Biochemist: The target is mitomycin resistance protein McrB from Streptomyces lavendulae.

Target sequence: MTSSDGSDLTTLVNVGRSVARYFERIGITEIAQLRDRDPVELYERMSAAFGQRLDPCLLDTVMSAVDQAEGLPARPWWHYTPERKRLLAGEGHDRAGGTAGEGTA

Starting minibinder: SMRERVERVKRRLLELFESVRGEVDEELLNFLISQLNSFDAAEVEVNREAFLNEMRQFFQYAKAFFEELVAEGKDTENKRRVISFLKQFV

Structure prediction before any mutation:
Amino acid sequence: MTSSDGSDLTTLVNVGRSVARYFERIGITEIAQLRDRDPVELYERMSAAFGQRLDPCLLDTVMSAVDQAEGLPARPWWHYTPERKRLLAGEGHDRAGGTAGEGTA
Amino acid sequence: SMRERVERVKRRLLELFESVRGEVDEELLNFLISQLNSFDAAEVEVNREAFLNEMRQFFQYAKAFFEELVAEGKDTENKRRVISFLKQFV
Repeated sequence: MTSSDGSDLTTLVNVGRSVARYFERIGITEIAQLRDRDPVELYERMSAAFGQRLDPCLLDTVMSAVDQAEGLPARPWWHYTPERKRLLAGEGHDRAGGTAGEGTA
Repeated sequence: SMRERVERVKRRLLELFESVRGEVDEELLNFLISQLNSFDAAEVEVNREAFLNEMRQFFQYAKAFFEELVAEGKDTENKRRVISFLKQFV
């Protein structure tokens, strides 16, 4: 697919210059570099590069960007939010201390 | 000046986003707010076309977000005000 080959990241839906800079910070500047990548791993590298846990909705945009690079339909970033919440809850980050009503683990 | 216009538009949109707090998933609203805040109005004087294109793209995403909520029956006066404001710039 030539449209996804080496193209500027900002041609992806959900990716403006602000989001593109997070990718650039971890060495990703071209759409082709997103293929076969784990979006959670990318988000964790971004958070490490900035020295803090980034907004979890940024992961929604990363999930969308990876899908688009792999040729899947472009979806709005907020359509990824339920899946993203499952992924982050499943990483073994259990914050159950003192919170009886959460229901996610 | 264009810088002053950008600052005014940002401030008004931030107020509108806050008016829908409690009506919208808080994480998603906070991300929209953080993205809006990432636009530094001074940059419109350096790279006007690129800056305004990015800002317009963000406004299109934000408008689509609220339009989807309204279409799903989660319609409120404040959400309609957000949509109406964003229409001016897309």

Structural biologist: All structures here are modelled, and their binding effects are predicted rather than measured.

Biochemist: Does Q57Y in the binder strengthen or weaken the complex?

Structural biologist: It is predicted to weaken it, so the parent sequence, our best so far, stays. Gln57 has no steady contact, whereas tyrosine rests against target Val13. However, binder Glu54 loses its salt bridge to target Arg17, which may outweigh that gain.

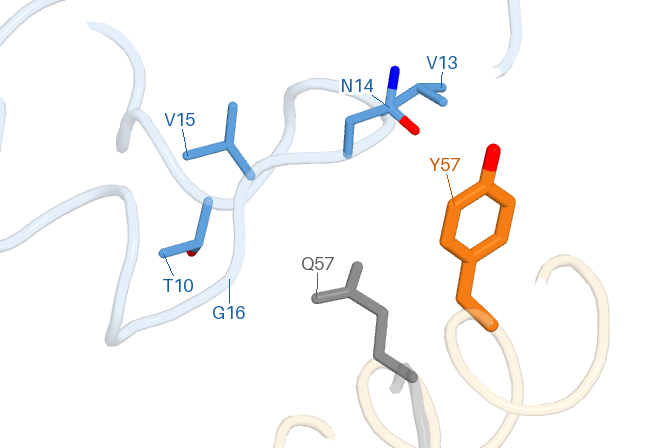
Q57Y near target Val13 and Asn14, with the old side chain gray, the new one orange and target residues blue. Only one of the repeated predictions is pictured each time, with dashes for its possible hydrogen bonds; the text counts only contacts that most of the models share.

Biochemist: Do E27I, L28S and F31M raise, lower or preserve binding?

Structural biologist: They lower predicted binding sharply. In the parent sequence, Glu27 pairs with target Arg84, while Leu28 and Phe31 cover a patch around target Trp77. This candidate cannot be placed reliably, so its contacts are unknown and no single change takes the blame.

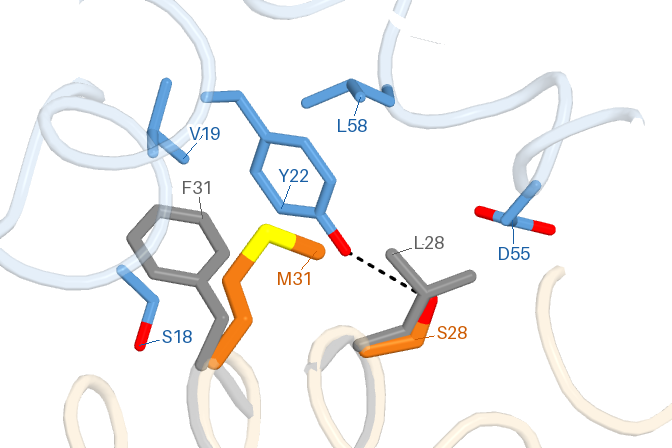
F31M and L28S, with the old binder overlaid on the new pose, near target Tyr22, Asp55 and Leu58.

Biochemist: How would binding shift with L28Q?

Structural biologist: It is expected to strengthen greatly, and this becomes the parent sequence. Like leucine, glutamine lies against target Trp77 and Thr81, but it adds hydrogen bonds to Thr81 and the Trp78 backbone. Its amide apparently satisfies polar groups that leucine can only cover.

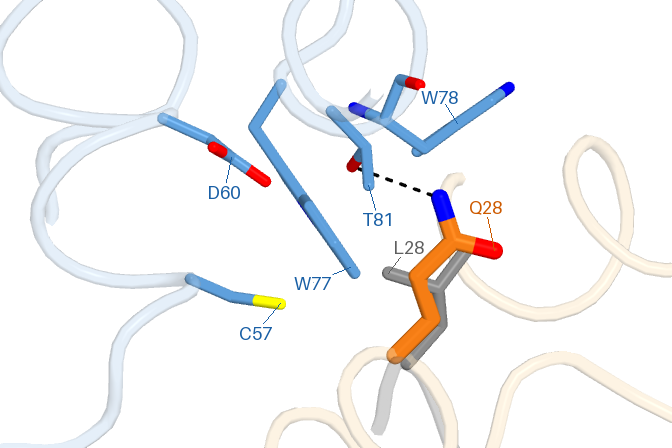
L28Q beside target Trp77, Trp78 and Thr81.

Biochemist: Do V6I, E27D and Q28L strengthen or weaken the complex?

Structural biologist: They weaken the modelled complex greatly and are dropped. Restoring leucine removes glutamine's hydrogen bonds, probably the main cost. Binder Asp27 also scarcely reaches target Arg84 here, while position 6 makes no lasting contact either way.

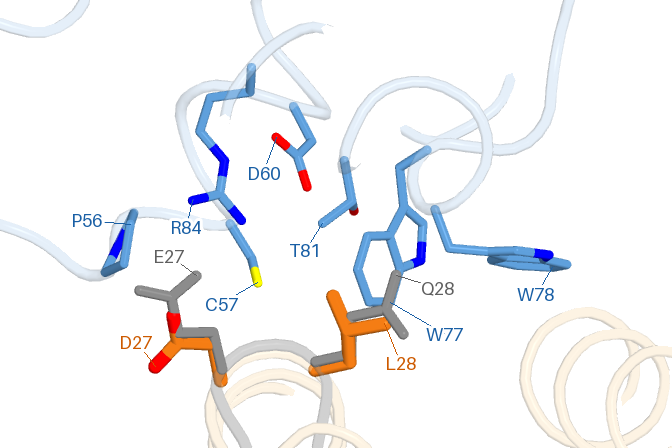
Q28L and E27D near target Trp77, Thr81 and Arg84.

Biochemist: Does E27W raise, lower or preserve binding?

Structural biologist: It probably lowers predicted binding, so Glu27 stays. Tryptophan spreads over target Asp55, Pro56, Gly97 and Thr99 but gives up the Arg84 salt bridge. Extra surface may not replace that charge pairing.

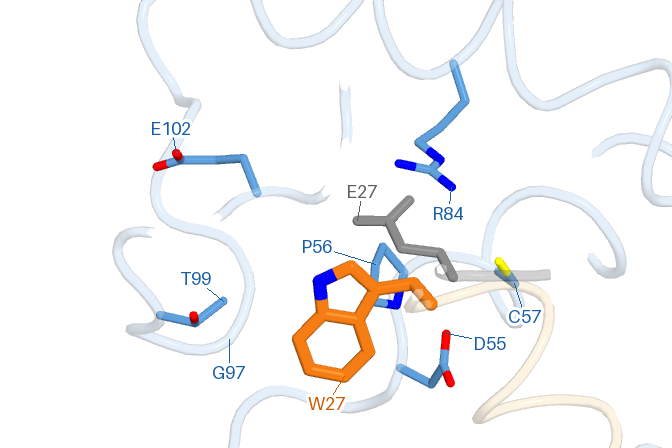
E27W among target Asp55, Pro56, Arg84 and Thr99.

Biochemist: How would binding shift with E27W, F65Y and E68T together?

Structural biologist: It is predicted to fall steeply, and none is kept. The bridge to target Arg84 disappears again. Threonine loses the hydrogen bonds that binder Glu68 makes to target Trp78 and His79, plausibly adding to the cost. Tyrosine, like phenylalanine, touches Trp78.

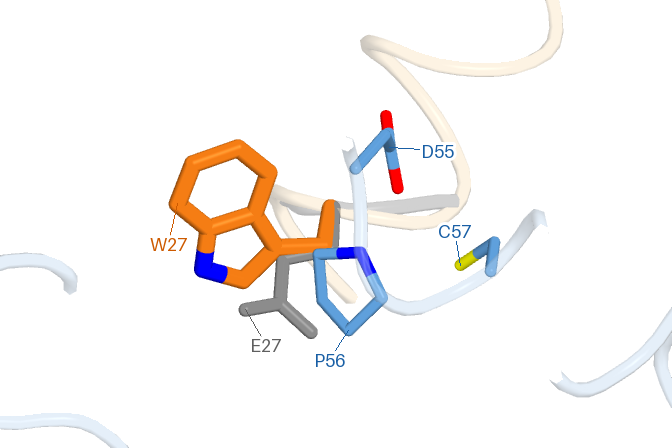
E27W, with the old binder overlaid on the new pose, beside target Asp55, Pro56 and Cys57.

Biochemist: Do Q28K, Y61F and A64Y strengthen or weaken the complex?

Structural biologist: They weaken it in the prediction, so the parent sequence stands. All three new side chains touch target Trp78, but lysine lacks glutamine's hydrogen bonds, and binder Asp25 loses its salt bridge to target Lys85. Added packing seems poor compensation.

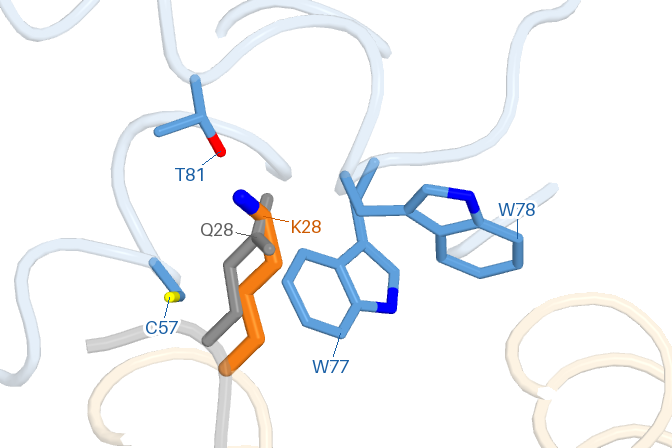
Q28K beside target Trp77, Trp78 and Thr81.

Biochemist: Do Q28T, T76A and K79L raise, lower or preserve binding?

Structural biologist: They lower computed binding substantially and are set aside. Threonine retains only the contact with target Trp77, perhaps being too short to reach glutamine's hydrogen-bond partners. The bridge to target Lys85 also goes. Binder positions 76 and 79 have no steady contacts before or after.

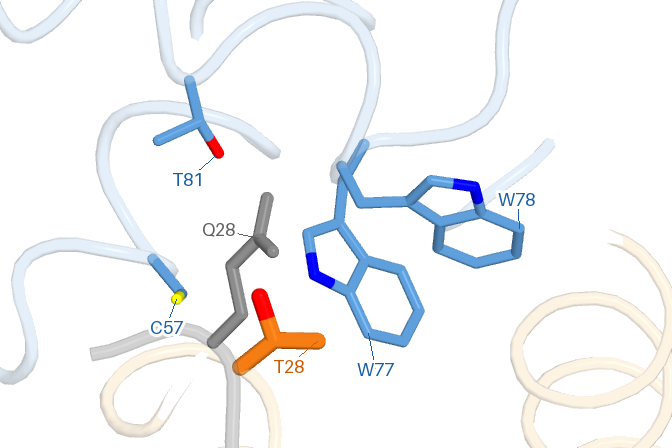
Q28T near target Cys57, Trp77 and Thr81.

Biochemist: How would binding shift with F65M?

Structural biologist: It is expected to stay about level, so Phe65 remains. Phenylalanine meets target Trp78, and methionine meets both Trp77 and Trp78. A flexible hydrophobic chain apparently can substitute for the ring.

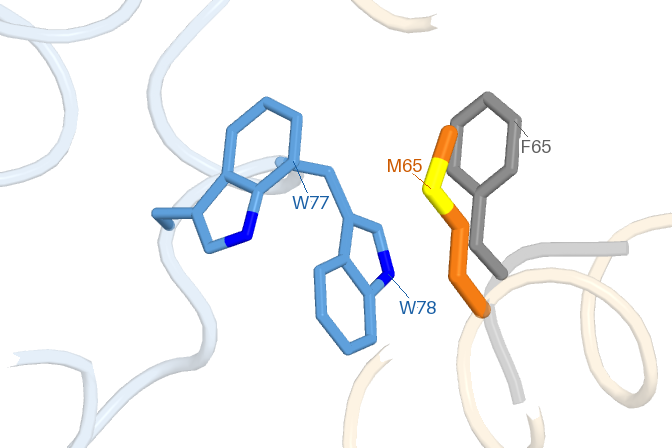
F65M beside target Trp77 and Trp78.

Biochemist: Do D25Y and S38Y strengthen or weaken the complex?

Structural biologist: They weaken the predicted complex, and neither is retained. Binder Tyr25 touches target Thr81 and hydrogen-bonds to Lys85, replacing a salt bridge. Binder Tyr38 leans on target Ser18 and Arg21, where serine only grazes Ser18. The lost charge may matter, but the changes aren't separated.

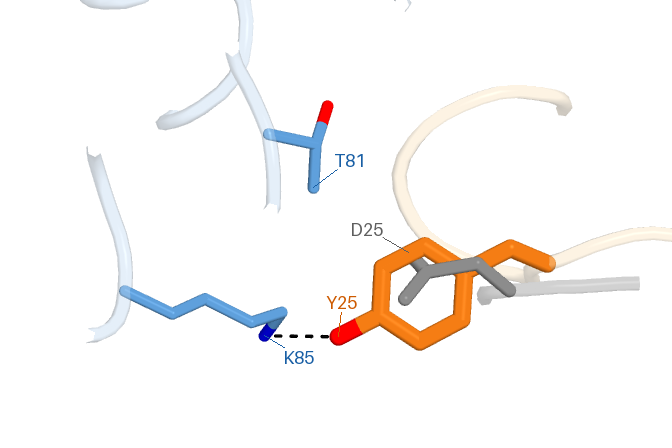
D25Y beside target Thr81 and Lys85.

Biochemist: Do E27D and Y61D raise, lower or preserve binding?

Structural biologist: They raise predicted binding slightly, and both enter the parent sequence. Here Asp27 keeps glutamate's contact with target Pro56 and its bridge to Arg84. Binder Asp61 stays against target Trp78 but loses tyrosine's contact with Val13. These contacts don't explain the gain.

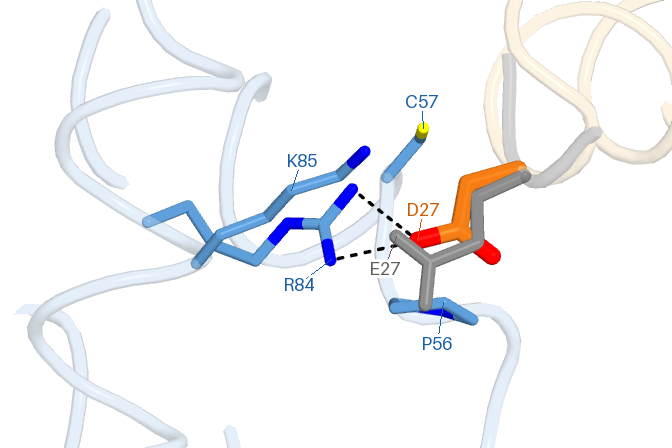
E27D near target Pro56 and Arg84.

Biochemist: How would binding shift with D27Y, E43Y and A64F?

Structural biologist: It is expected to weaken, so all are dropped. The tyrosines remove salt bridges to target Arg84 and Arg17, while phenylalanine keeps alanine's contact with Trp78. Binder Gln28 also loses its hydrogen bond to that tryptophan's backbone. These polar losses could account for the decline.

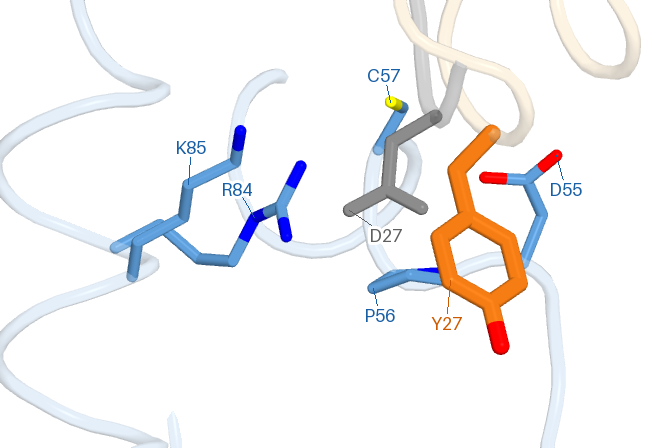
D27Y near target Pro56, Cys57 and Arg84.

Biochemist: Does E54T strengthen or weaken the complex?

Structural biologist: Neither, by the prediction, and Glu54 stays. Threonine gives up both packing and a salt bridge with target Arg17, suggesting that this pairing is dispensable. Its loss alone is therefore a doubtful explanation for Q57Y.

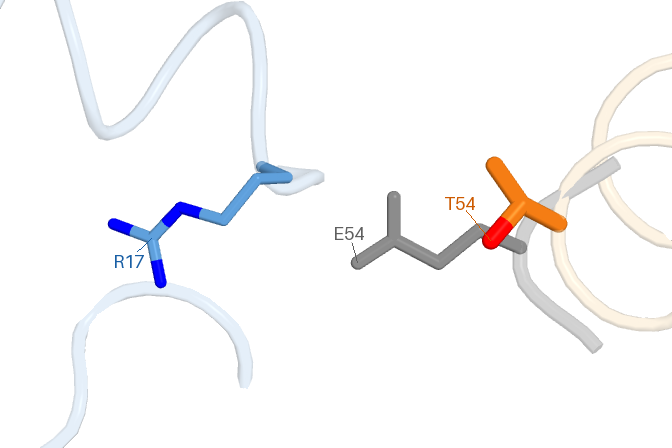
E54T near target Arg17.

Biochemist: Do E54D, D61Q and A64Q raise, lower or preserve binding?

Structural biologist: They roughly preserve computed binding, leaving the parent sequence unchanged. Binder Asp54 only brushes target Arg17. Both glutamines touch target Trp78, as their predecessors do, and Gln61 adds a hydrogen bond to target Asn14. Small gains and losses may cancel.

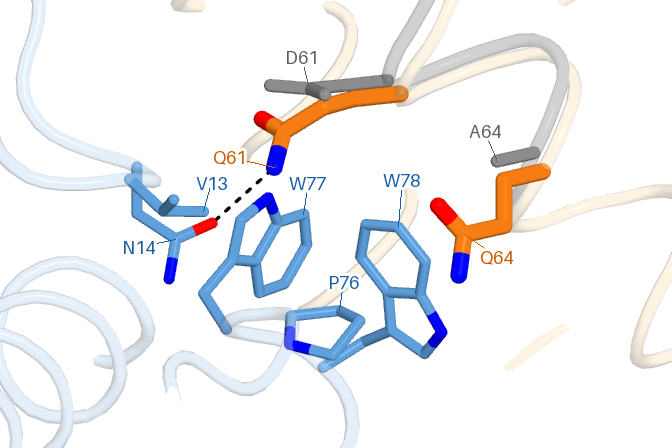
D61Q and A64Q near target Asn14 and Trp78.

Biochemist: How would binding shift with S38H and A64Y?

Structural biologist: It is predicted to weaken, so neither is kept. Histidine gains hydrogen bonds to target Arg21 and the Ser18 backbone, and tyrosine remains against Trp78. Yet binder Gln28 loses its bond to the target's Trp78 backbone, and Glu54 its bridge to target Arg17. The bulkier residues may disturb the fit.

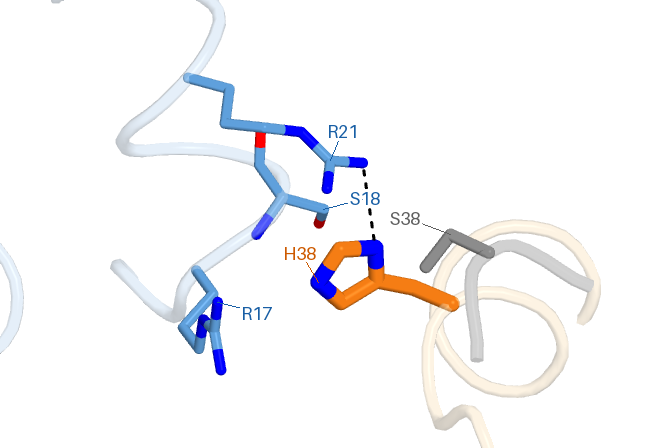
S38H beside target Arg17, Ser18 and Arg21.

Biochemist: Do D61W and F65I strengthen or weaken the complex?

Structural biologist: They weaken the modelled complex and are left out. Both keep contact with target Trp78 and add Trp77, but binder Leu32 loses Trp77, and Gln28 no longer nestles against target Thr81. The new packing may displace existing contacts.

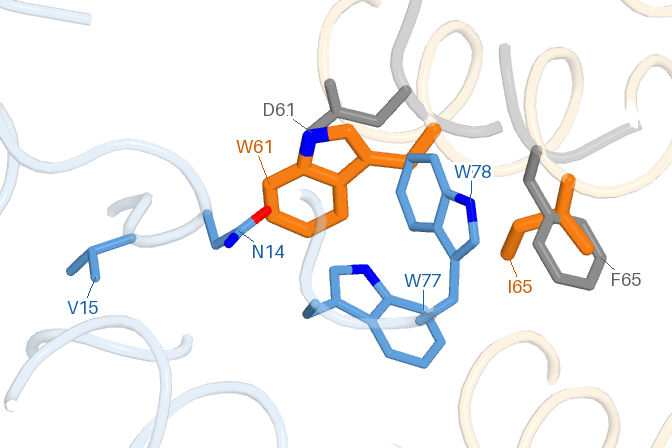
D61W and F65I near target Asn14, Trp77 and Trp78.

Biochemist: Do D25E, E54D and Q57K raise, lower or preserve binding?

Structural biologist: They raise predicted binding slightly, and all join the parent sequence. Glu25 keeps the bridge to target Lys85, while Asp54 trades its bridge with target Arg17 for a bond to that residue's backbone. Unlike glutamine, Lys57 hydrogen-bonds to the backbone of target Thr10, Leu12 and Val15. Its ammonium group suits clustered carbonyl oxygens, though its contribution isn't isolated.

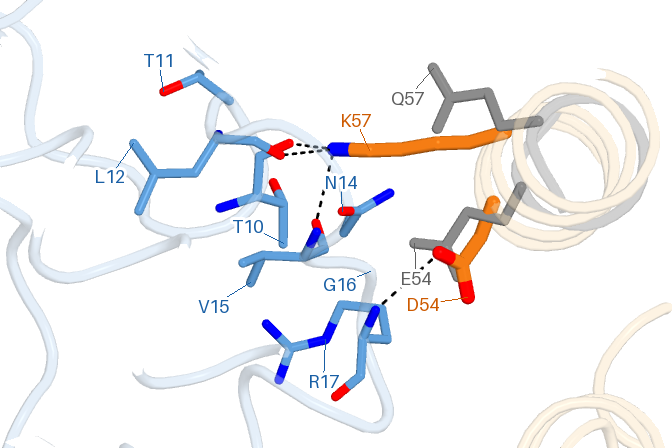
E54D and Q57K near target Thr10, Leu12, Val15 and Arg17.

Biochemist: How would binding shift with E25D, R48E and A64Q?

Structural biologist: Hardly at all in the prediction, so the parent sequence stays. Either acid at 25 pairs with target Lys85, and either residue at 64 touches target Trp78. Binder position 48 makes no consistent contact with either charge.

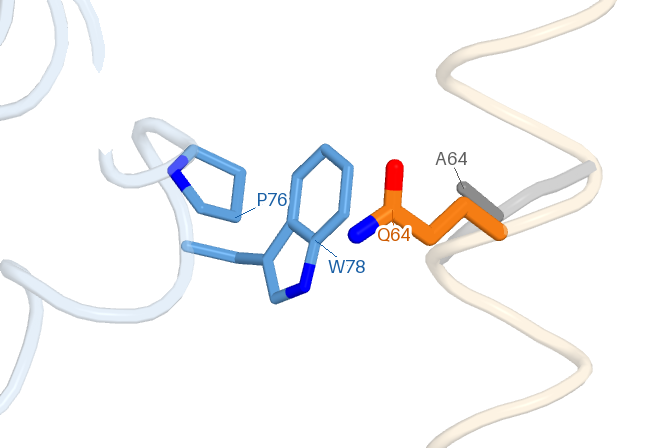
A64Q beside target Pro76 and Trp78.

Biochemist: Which candidate is best overall?

Structural biologist: The one carrying D25E, E27D, L28Q, E54D, Q57K and Y61D. Its interface is confidently modelled, and it is predicted to bind far better than the start.

Its sequence: SMRERVERVKRRLLELFESVRGEVEEDQLNFLISQLNSFDAAEVEVNREAFLNDMRKFFQDAKAFFEELVAEGKDTENKRRVISFLKQFV

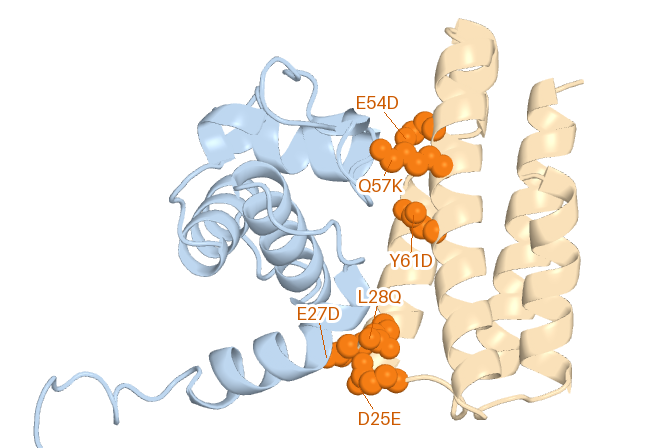
The whole final complex, with the target pale blue, the binder pale orange and side chains that differ from the start as orange spheres.

Biochemist: What does this target want from a binder?

Structural biologist: Most clearly, the predictions favor glutamine at 28, combining packing and hydrogen bonding around target Trp77 and Thr81. They also favor acids at 25 and 27, facing target Lys85 and Arg84. The best candidate retains hydrophobic Phe31 and Leu32 against target Trp77, and Glu68 bonding to target Trp78 and His79. Phenylalanine or methionine serves at 65. Lysine at 57 and aspartate or glutamine at 61 look suitable, though only judged in combinations, while 54 is tolerant.

The predictions argue against replacing Gln28 or putting tyrosine at 57. Candidates with aromatic residues at 25, 27, 38 or 64 also fare worse, mostly alongside other changes. Extra bulk appears a poor trade when it costs well-placed polar contacts.